# Two Helices on a Mixed-Charge Face: Binder Design against a DUF3024 Domain

## The site and the starting sequence

The target was a DUF3024 domain-containing protein from Vibrio, and the binder was a 69-residue miniprotein.

Target sequence: MGLVSLLQRQVESRAESICKVRNQNTPAELGKARYEVIDNGVIFIKQHFLLDSAHCDYMDYIAKLSWCANTQRWQLFIPHETQIDTWIPYPFLPHSTDLTALIREIDKDPKQMFWSD

Starting binder sequence: NKEELLEAIAEEFSPAFPEMLAVEAREAAAASRRGRRFGRRALRHRARRRRRRFFRLFMQLLEEVLESQ

Modelled complex:
Amino acid sequence: MGLVSLLQRQVESRAESICKVRNQNTPAELGKARYEVIDNGVIFIKQHFLLDSAHCDYMDYIAKLSWCANTQRWQLFIPHETQIDTWIPYPFLPHSTDLTALIREIDKDPKQMFWSD
Amino acid sequence: NKEELLEAIAEEFSPAFPEMLAVEAREAAAASRRGRRFGRRALRHRARRRRRRFFRLFMQLLEEVLESQ
Repeated sequence: MGLVSLLQRQVESRAESICKVRNQNTPAELGKARYEVIDNGVIFIKQHFLLDSAHCDYMDYIAKLSWCANTQRWQLFIPHETQIDTWIPYPFLPHSTDLTALIREIDKDPKQMFWSD
Repeated sequence: NKEELLEAIAEEFSPAFPEMLAVEAREAAAASRRGRRFGRRALRHRARRRRRRFFRLFMQLLEEVLESQ
């Protein structure tokens, strides 16, 4: 197993843990946390249930967390406010060699940029 | 310097409101074409969430600049 595969397993495990804990602590009508796997990271997603808790009305992309081999750092992105399908660096902690620091930033959401409505 | 950073933030965010309305119009059109069950409630919720997030980002960036010494 190569270094990149190990890094991918780590970020997937951390994403799973964040989403599971958030969903356990939050009623579905306030939204559910999910994630998607990408080649070198994960994308966090929030599902919105506006009619009832059985039917997802829409989903939002929340954050992208990806490994950059060129810089040997994890990078954290948020969606551009107006450009569809565009990611911009999360300005308050845009990258780190420490995956835990970025995961904590996403989980704690101290700037209310990820999970807050 | 601080003033230059504040001006850059203002210039970045100044055109965003009309662009957000255009994005919402495109999302509404796309949703109608797909025949989805979600209606005006979903579109309003998404629009409000986007605007609140935009405002929070703007205010947080201003606070970072104003608190820096």

The chemical problem was variety. Within one site the target offered acids (D57, D60, E81, D117), bases (K46, K111), a greasy pair (L50, L51) and a nonpolar patch (P91, F92, M113). A binder had to answer each with a suitable side chain.

The starting binder did this mostly with helix 2. Its first part lay near L50 and Y58, its arginine-rich middle near D60, Q112 and D117, and its last part near F92 and K111. Helix 1 touched only T82. Every structure and every outcome below is computed, not measured: a structure prediction model's score of the interface decided whether a mutation seemed to help.

## Along helix 2, from L50 to K111

The first design carried E12Y, F38R and Q60N. In the parent sequence, E12 on helix 1 had no steady contact, F38 on helix 2 only brushed D57, and Q60, near the end of helix 2, lay against F92 and K111. The design was predicted to bind better, and its three mutations were carried forward. R38 now paired with D57, lay against L51 and H55, and hydrogen-bonded to the backbone of H55. N60 kept its neighbors and added a hydrogen bond to the backbone of K111, while Y12 just reached H80 and E81. Opposite charges at R38 and D57 probably helped, though the three mutations were not separated.

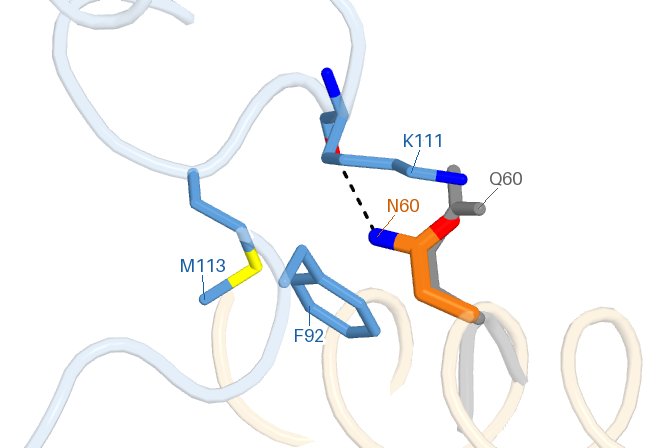
Close-up of Q60N near target residues F92, K111 and M113, with the old side chain in gray, the new one in orange and the target's residues in blue. Dashes in these pictures mark polar contacts in a single prediction; only those that persist from model to model count as bonds in the text.

The next design combined A42I, N60L and E64D, all on helix 2. A42 lightly touched L50, D57 and Y58; N60 held F92 and K111; E64 lay on F92 and formed a salt bridge with K111. The calculation called it about even with the parent sequence, which stayed as it was. I42 made fuller contact with L50, L51, D57 and Y58, and L60 added M113, but D64 lost its contacts and R38 lost its salt bridge with D57. Perhaps the added nonpolar contact and the lost charge pairing offset each other.

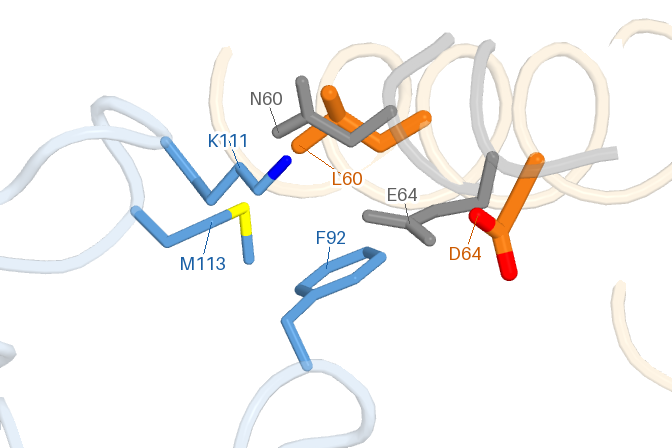
Close-up of N60L and E64D near target residues F92, K111 and M113.

Then came V23Q, A42H and R56H. V23 on helix 1 skimmed T82, and A42 was lightly placed as before. R56, in the second half of helix 2, lay on Q112 and hydrogen-bonded to the backbone of Q112, S116 and D117. This design was predicted to bind much worse and was dropped. H56 still touched Q112 but made none of those hydrogen bonds, Q23 touched nothing steadily, and H42 rested on L50 and D57. Histidine is smaller than arginine and often uncharged, which may be why it could not stand in at 56.

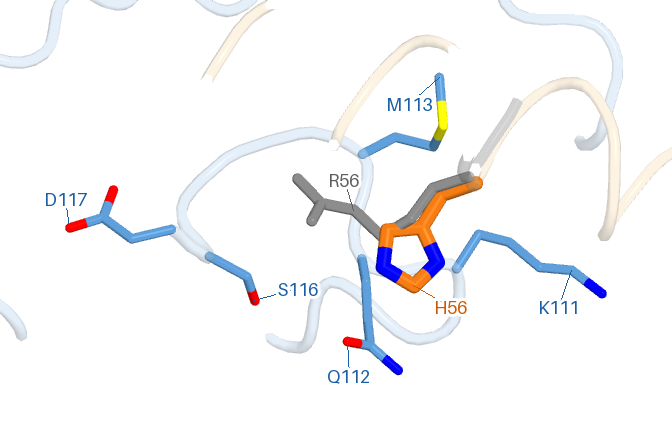
Close-up of R56H near target residues K111, Q112, M113, S116 and D117.

## The arginine-rich middle of helix 2

The following design replaced three arginines: R46F, R53Q and R56D. R46 lay against Y58 and paired with D60, R53 touched M113 and hydrogen-bonded to the backbone of P79, and R56 held the Q112, S116 and D117 backbone. The combination was strongly disfavored by the calculation, so the parent sequence stood. The model found no reliable placement for the binder, leaving no new contacts to read. R56D put a negative charge near D117, a likely source of repulsion, but the mutations were tested only together.

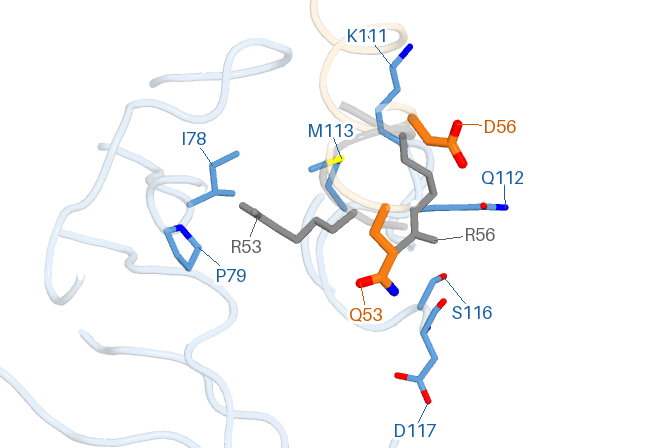
Close-up of R56D and R53Q, with the variant laid onto the earlier design's pose, near target residues I78, P79, K111, Q112, M113, S116 and D117.

Next, V23N was joined by H45I and R49P. V23 grazed T82. H45 lay among H48, L50 and Y58, with a hydrogen bond to Y58. R49 sat close to the like-charged K46, yet paired with D60 and D117 and hydrogen-bonded to the backbone of F114. The prediction put this design far behind the parent sequence, which was kept. Again the binder had no dependable position on the target. Proline is poorly suited to the middle of a helix and carries no charge for D60 or D117, so R49P may have contributed.

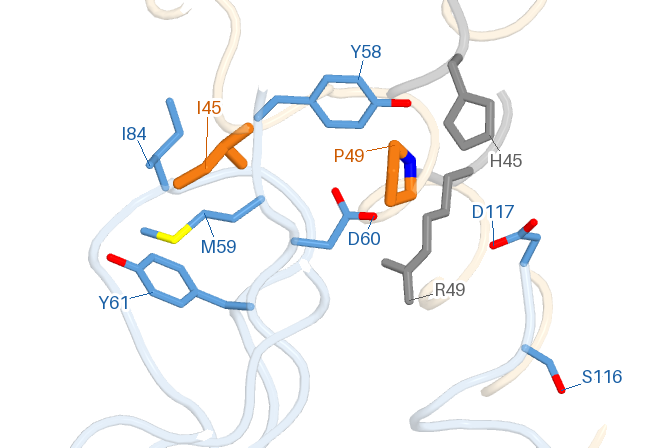
Close-up of R49P and H45I near target residues Y58, M59, D60, Y61, I84, S116 and D117.

Another design held R38F, A42T and E64K. R38 had its salt bridge with D57 and its contacts at L51 and H55, A42 had its light touch, and E64 had F92 and K111. Together the mutations were predicted to be tolerated, with no clear change, and the parent sequence remained. F38 lost all steady contact, and T42 rested on Y58. K64 stayed on F92 and hydrogen-bonded to the backbone of P91. The site apparently did not depend on the pairing of E64 with K111.

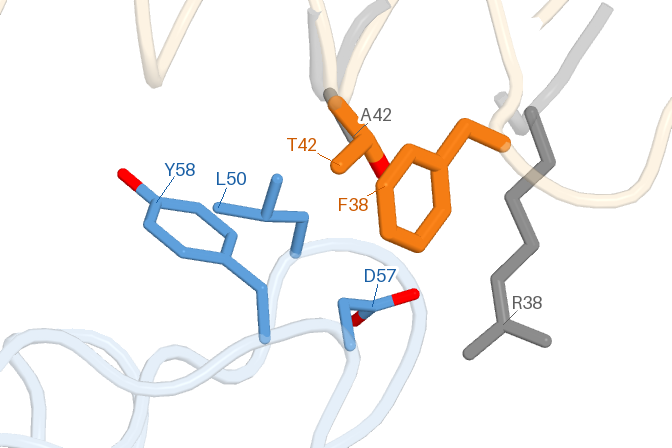
Close-up of R38F and A42T, with the old binder laid onto the new pose, near target residues L50, D57 and Y58.

A16D, F54Y and R56M followed. A16 on helix 1 just met T82, F54 on helix 2 lay against E81, and R56 held its three backbone partners. This design came out behind in the prediction and was not kept. M56 still touched Q112 but had lost the hydrogen bonds, Y54 no longer touched E81 steadily, and D16 met T82 as lightly as before. Methionine's uncharged side chain is a poor substitute for arginine's hydrogen bonding, which plausibly cost something here.

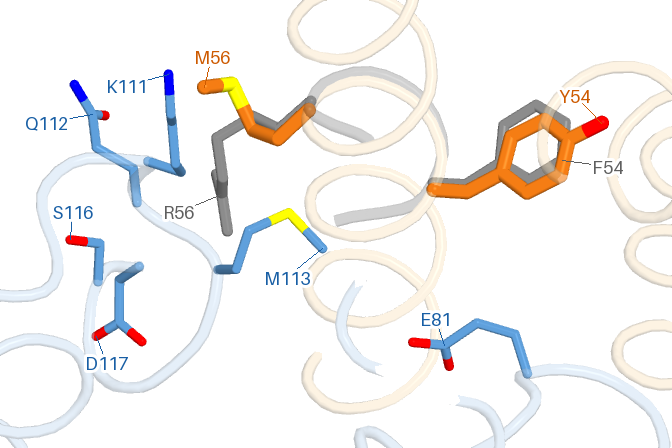
Close-up of R56M and F54Y near target residues E81, K111, Q112, M113, S116 and D117.

The next set was R46A, R49M and E64G. R46 touched Y58 and paired with D60, R49 bridged D60 and D117, and E64 served F92 and K111. The calculation predicted severe damage, and the parent sequence went on unchanged. No trustworthy arrangement emerged to compare. Two positive charges facing target acids had gone at once, a reasonable but unproven explanation.

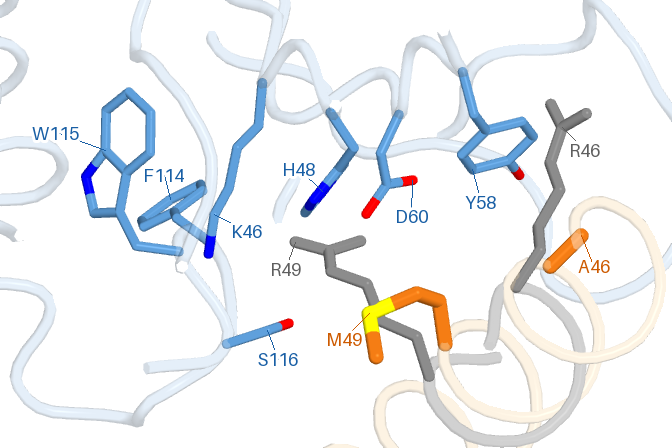
Close-up of R49M and R46A near target residues K46, H48, Y58, D60, F114, W115 and S116.

A two-mutation design then paired R41L with A42I. R41, early in helix 2, lay along L50 and L51; its neighbor A42 brushed L50, D57 and Y58. Predicted binding was about the same, so neither mutation was adopted. L41 kept both leucines, and I42 made fuller contact with its three neighbors. R46 lost its salt bridge with D60 while R53 gained one. It seems that contact with L50 and L51 did not require a charge at position 41.

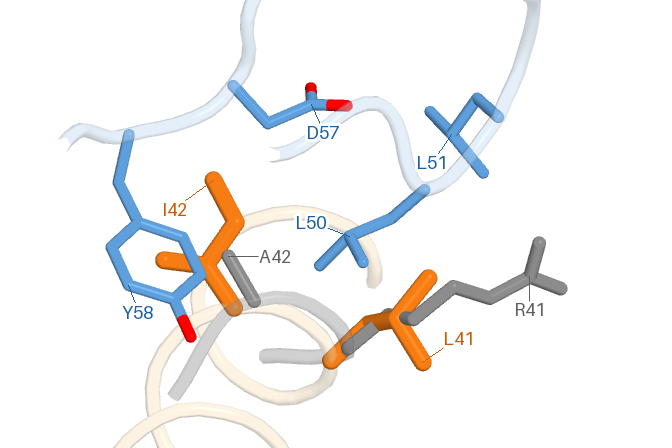
Close-up of A42I and R41L near target residues L50, L51, D57 and Y58.

## The leucine end of helix 2 and its neighbors

Here R53Y was combined with L57F and L61E. R53 held M113 and the backbone of P79; L57 lay on P91, F92 and M113; L61, one turn further along, lay on P91 and F92. The design was predicted to weaken binding greatly and was set aside. The model gave no usable position for the new side chains. A charged glutamate facing nonpolar P91 and F92 was probably unhelpful, though its share of the loss is unknown.

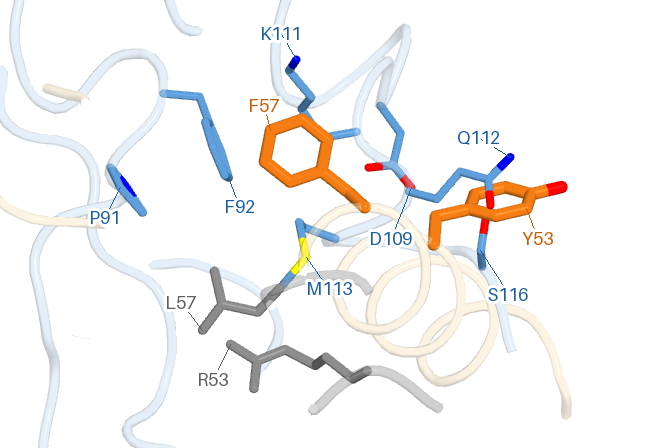
Close-up of L57F and R53Y, with the variant laid onto the earlier design's pose, near target residues P91, F92, D109, K111, Q112, M113 and S116.

The next design returned to the first half of the helix with R41A and R49F. R41 covered L50 and L51, while R49 paired with D60 and D117. It was disfavored by the calculation, and the parent sequence held. F49 lay against K46, H48, D60, I62 and D117, a broad set of neighbors, while A41 only just met L50. Phenylalanine could touch the acids but not neutralize them, which may explain why broad contact was not enough.

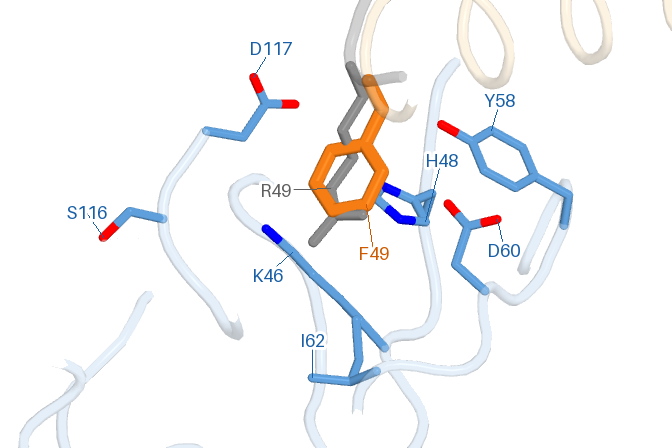
Close-up of R49F near target residues K46, H48, Y58, D60, I62, S116 and D117.

R49W, R56Y and L61W came next. The first two replaced the arginines serving D60, D117 and the backbone from Q112 to D117; the third replaced the leucine on P91 and F92. The prediction was heavily against this design, and nothing was carried forward. Its pose was too uncertain to interpret. The loss of two positive charges beside target acids is again a likely factor.

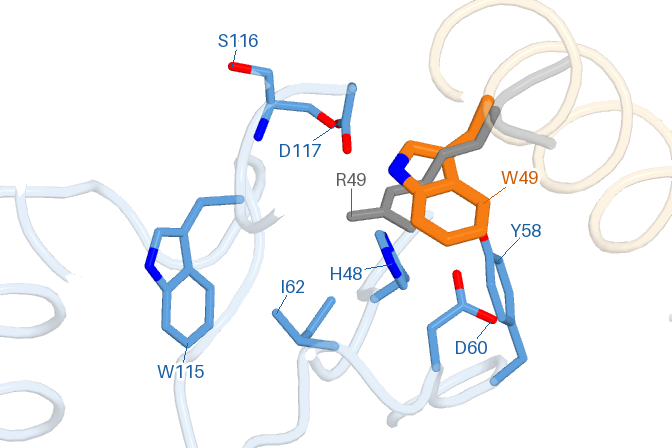
Close-up of R49W, with the variant laid onto the earlier design's pose, near target residues H48, Y58, D60, I62, W115, S116 and D117.

L57S and N60F were then tried together. L57 touched P91, F92 and M113, and N60 held F92 and the backbone of K111. This pair was predicted to be highly damaging, so the parent sequence kept both residues. No firm binding position was predicted. Serine is small and polar, a weak match for the nonpolar patch that L57 had covered, but the part played by N60F cannot be separated.

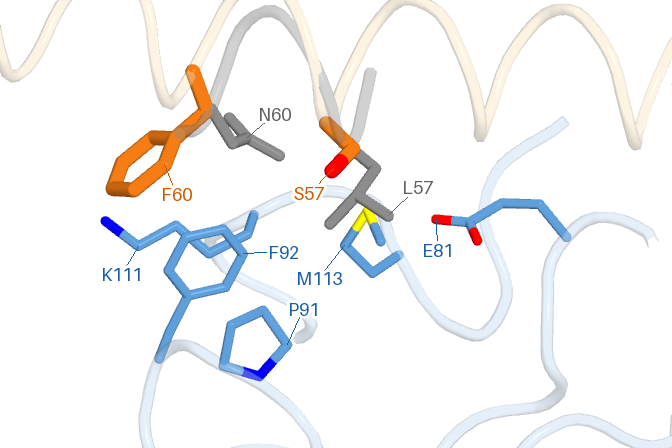
Close-up of N60F and L57S near target residues E81, P91, F92, K111 and M113.

The next design spanned the helix: R38K, R46E and L61Q. R38 paired with D57, R46 paired with D60 and touched Y58, and L61 covered P91 and F92. It came out far behind in the prediction and was discarded. The binder could not be placed with confidence. R46E set a negative charge where D60 had faced a positive one, so repulsion is a fair suspicion.

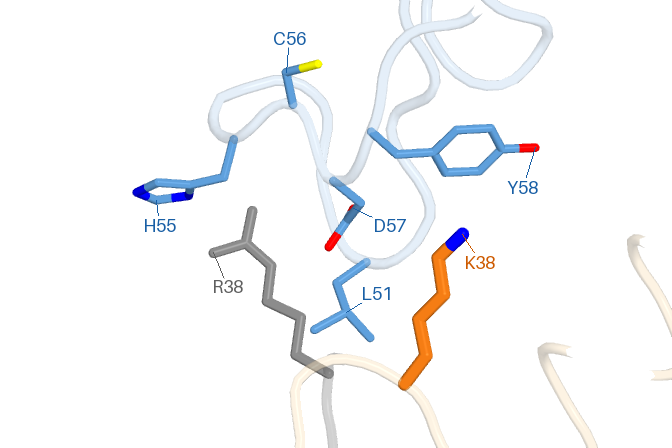
Close-up of R38K, with the variant laid onto the earlier design's pose, near target residues L51, H55, C56, D57 and Y58.

A42I then reappeared, now with R53K and L57Y. A42 made its slight contacts, R53 held M113 and the backbone of P79, and L57 held P91, F92 and M113. The design was predicted to bind worse, leaving the parent sequence in place. K53 formed a salt bridge with E81 but gave up both earlier contacts. Y57 touched I88, P91 and M113 but not F92, and the salt bridges from R38 to D57 and R46 to D60 disappeared. Lost charge pairing may have outweighed the gain at E81.

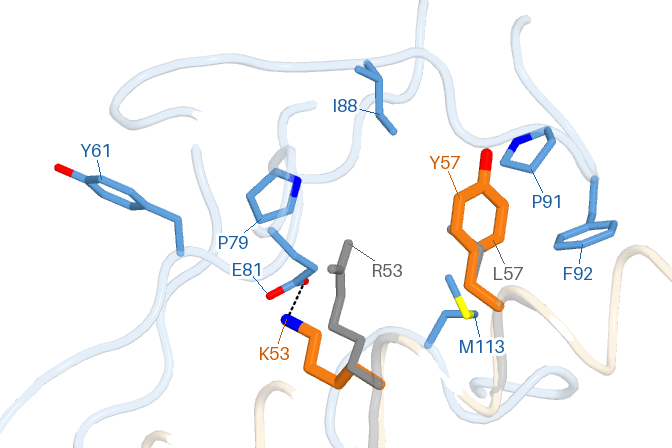
Close-up of L57Y and R53K near target residues Y61, P79, E81, I88, P91, F92 and M113.

## Helix 1 and the rest of helix 2

E19R, L61Q and L62M formed the next design. E19 on helix 1 touched T82 and hydrogen-bonded to it, L61 covered P91 and F92, and L62 had no steady contact. Computed binding was essentially level, and the parent sequence was retained. R19 switched to a salt bridge with E81, Q61 still lay on P91 and F92, and M62 touched nothing. Arginine's charge suits E81, perhaps making up for the lost contact with T82.

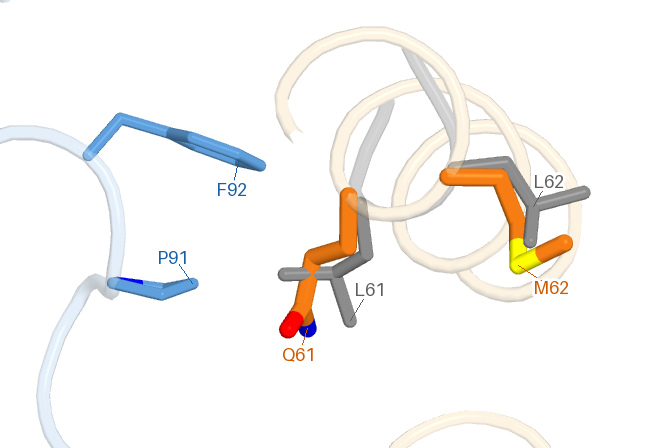
Close-up of L61Q and L62M near target residues P91 and F92.

R41L returned, this time with L43A. R41 lay along L50 and L51, while L43 had no steady target contact. The pair was favored by the calculation, and both mutations entered the parent sequence. L41 kept the same two leucines, A43 still touched nothing, and R46 lost its salt bridge with D60. A nonpolar side chain suits L50 and L51, but these contacts do not show which mutation brought the gain.

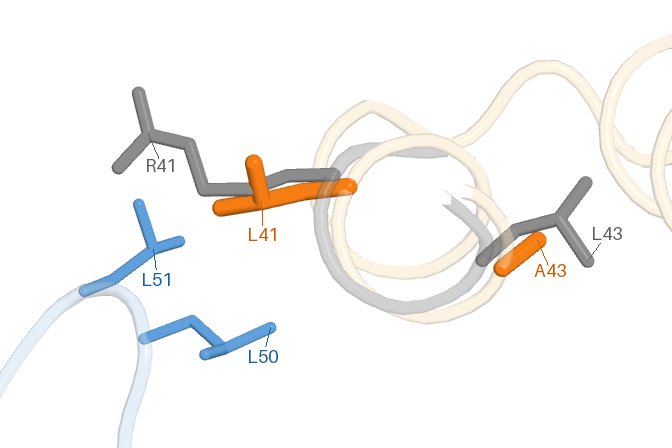
Close-up of R41L and L43A near target residues L50 and L51.

With L41 and A43 in place, a design added three mutations on helix 1: E4A, A16L and M20L. E4 touched nothing steadily, and A16 and M20 each made slight contact with T82. The set was predicted to be advantageous and was carried forward. L16 now lay against E81 and L20 more fully against T82, while A4 remained without contact. Leucine is larger than alanine, which may have let position 16 reach the target better.

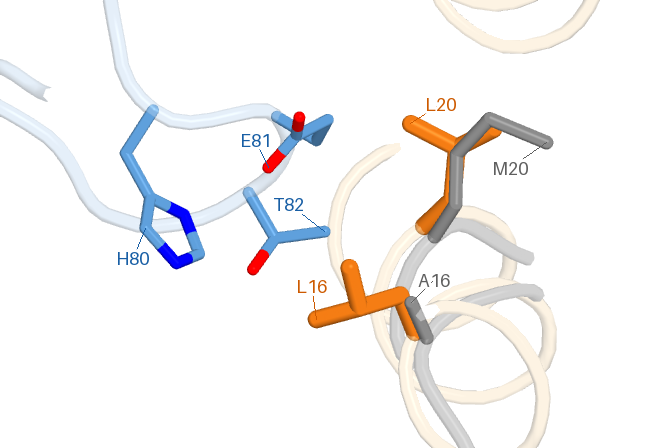
Close-up of A16L and M20L near target residues H80, E81 and T82.

A28E and G39A were tested on that sequence. A28, late in helix 1, and G39, early in helix 2, both lacked steady target contact. The calculation saw little difference, so neither was adopted. E28 and A39 also made no steady contact, which fits the small effect.

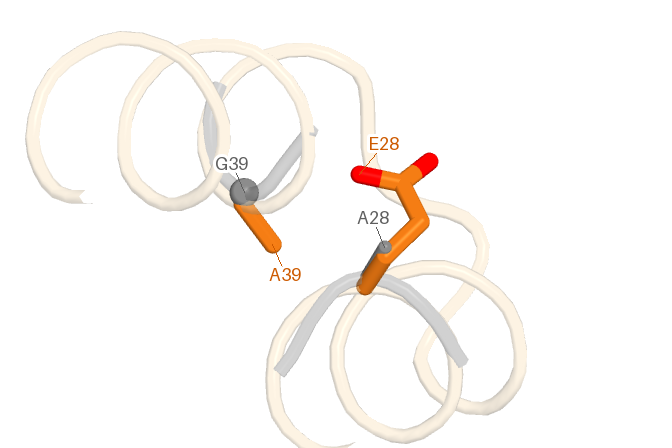
Close-up of A28E and G39A, with no target residue close enough to be drawn.

The best design overall was therefore the parent sequence with E4A, E12Y, A16L, M20L, F38R, R41L, L43A and Q60N. It was predicted to bind far better than the starting binder, with a confidently modelled interface.

Final binder sequence: NKEALLEAIAEYFSPLFPELLAVEAREAAAASRRGRRRGRLAARHRARRRRRRFFRLFMNLLEEVLESQ

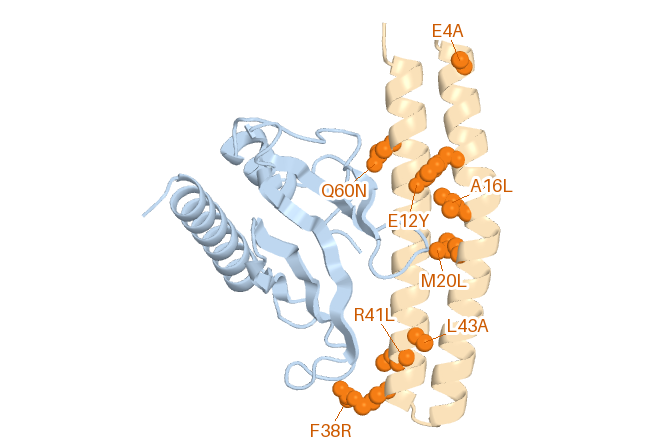
The whole final complex, with the target in pale blue, the binder in pale orange and the side chains that differ from the start shown as orange spheres.

## What this target wants from a binder

The predictions favored a helix 2 whose side chains change character along its length. Near L50 and L51, position 41 accepted leucine. Beside it, position 42 accepted isoleucine or threonine in some designs without a clear gain. R38 could pair with D57 and arrived in a favored design, but R38F in company was tolerated, so its value is uncertain.

The middle called for arginine. Every design that replaced R46, R49, R53 or R56 fared worse, whether the newcomer was acidic, aromatic or simply uncharged, and so did the one that kept a positive charge with R53K. These mutations always came in company, so no single arginine's share is known. R46's salt bridge with D60 looked dispensable, since it was absent from favored designs. H45, with its hydrogen bond to Y58, was replaced only once, in a badly disfavored combination.

Against P91, F92 and M113, the predictions favored leucine at 57; serine, phenylalanine and tyrosine all appeared in losing designs. Position 61 also suited leucine, although glutamine was tolerated once. N60 suited the edge by K111, while position 64 accepted aspartate or lysine in designs that broke even.

On helix 1, leucines at 16 and 20 and tyrosine at 12 belonged to favored combinations near E81 and T82. The predictions advise against acids facing D60 or D117, proline within helix 2, and trading the central arginines for bulk alone. F49 showed that touching more residues need not mean stronger predicted binding.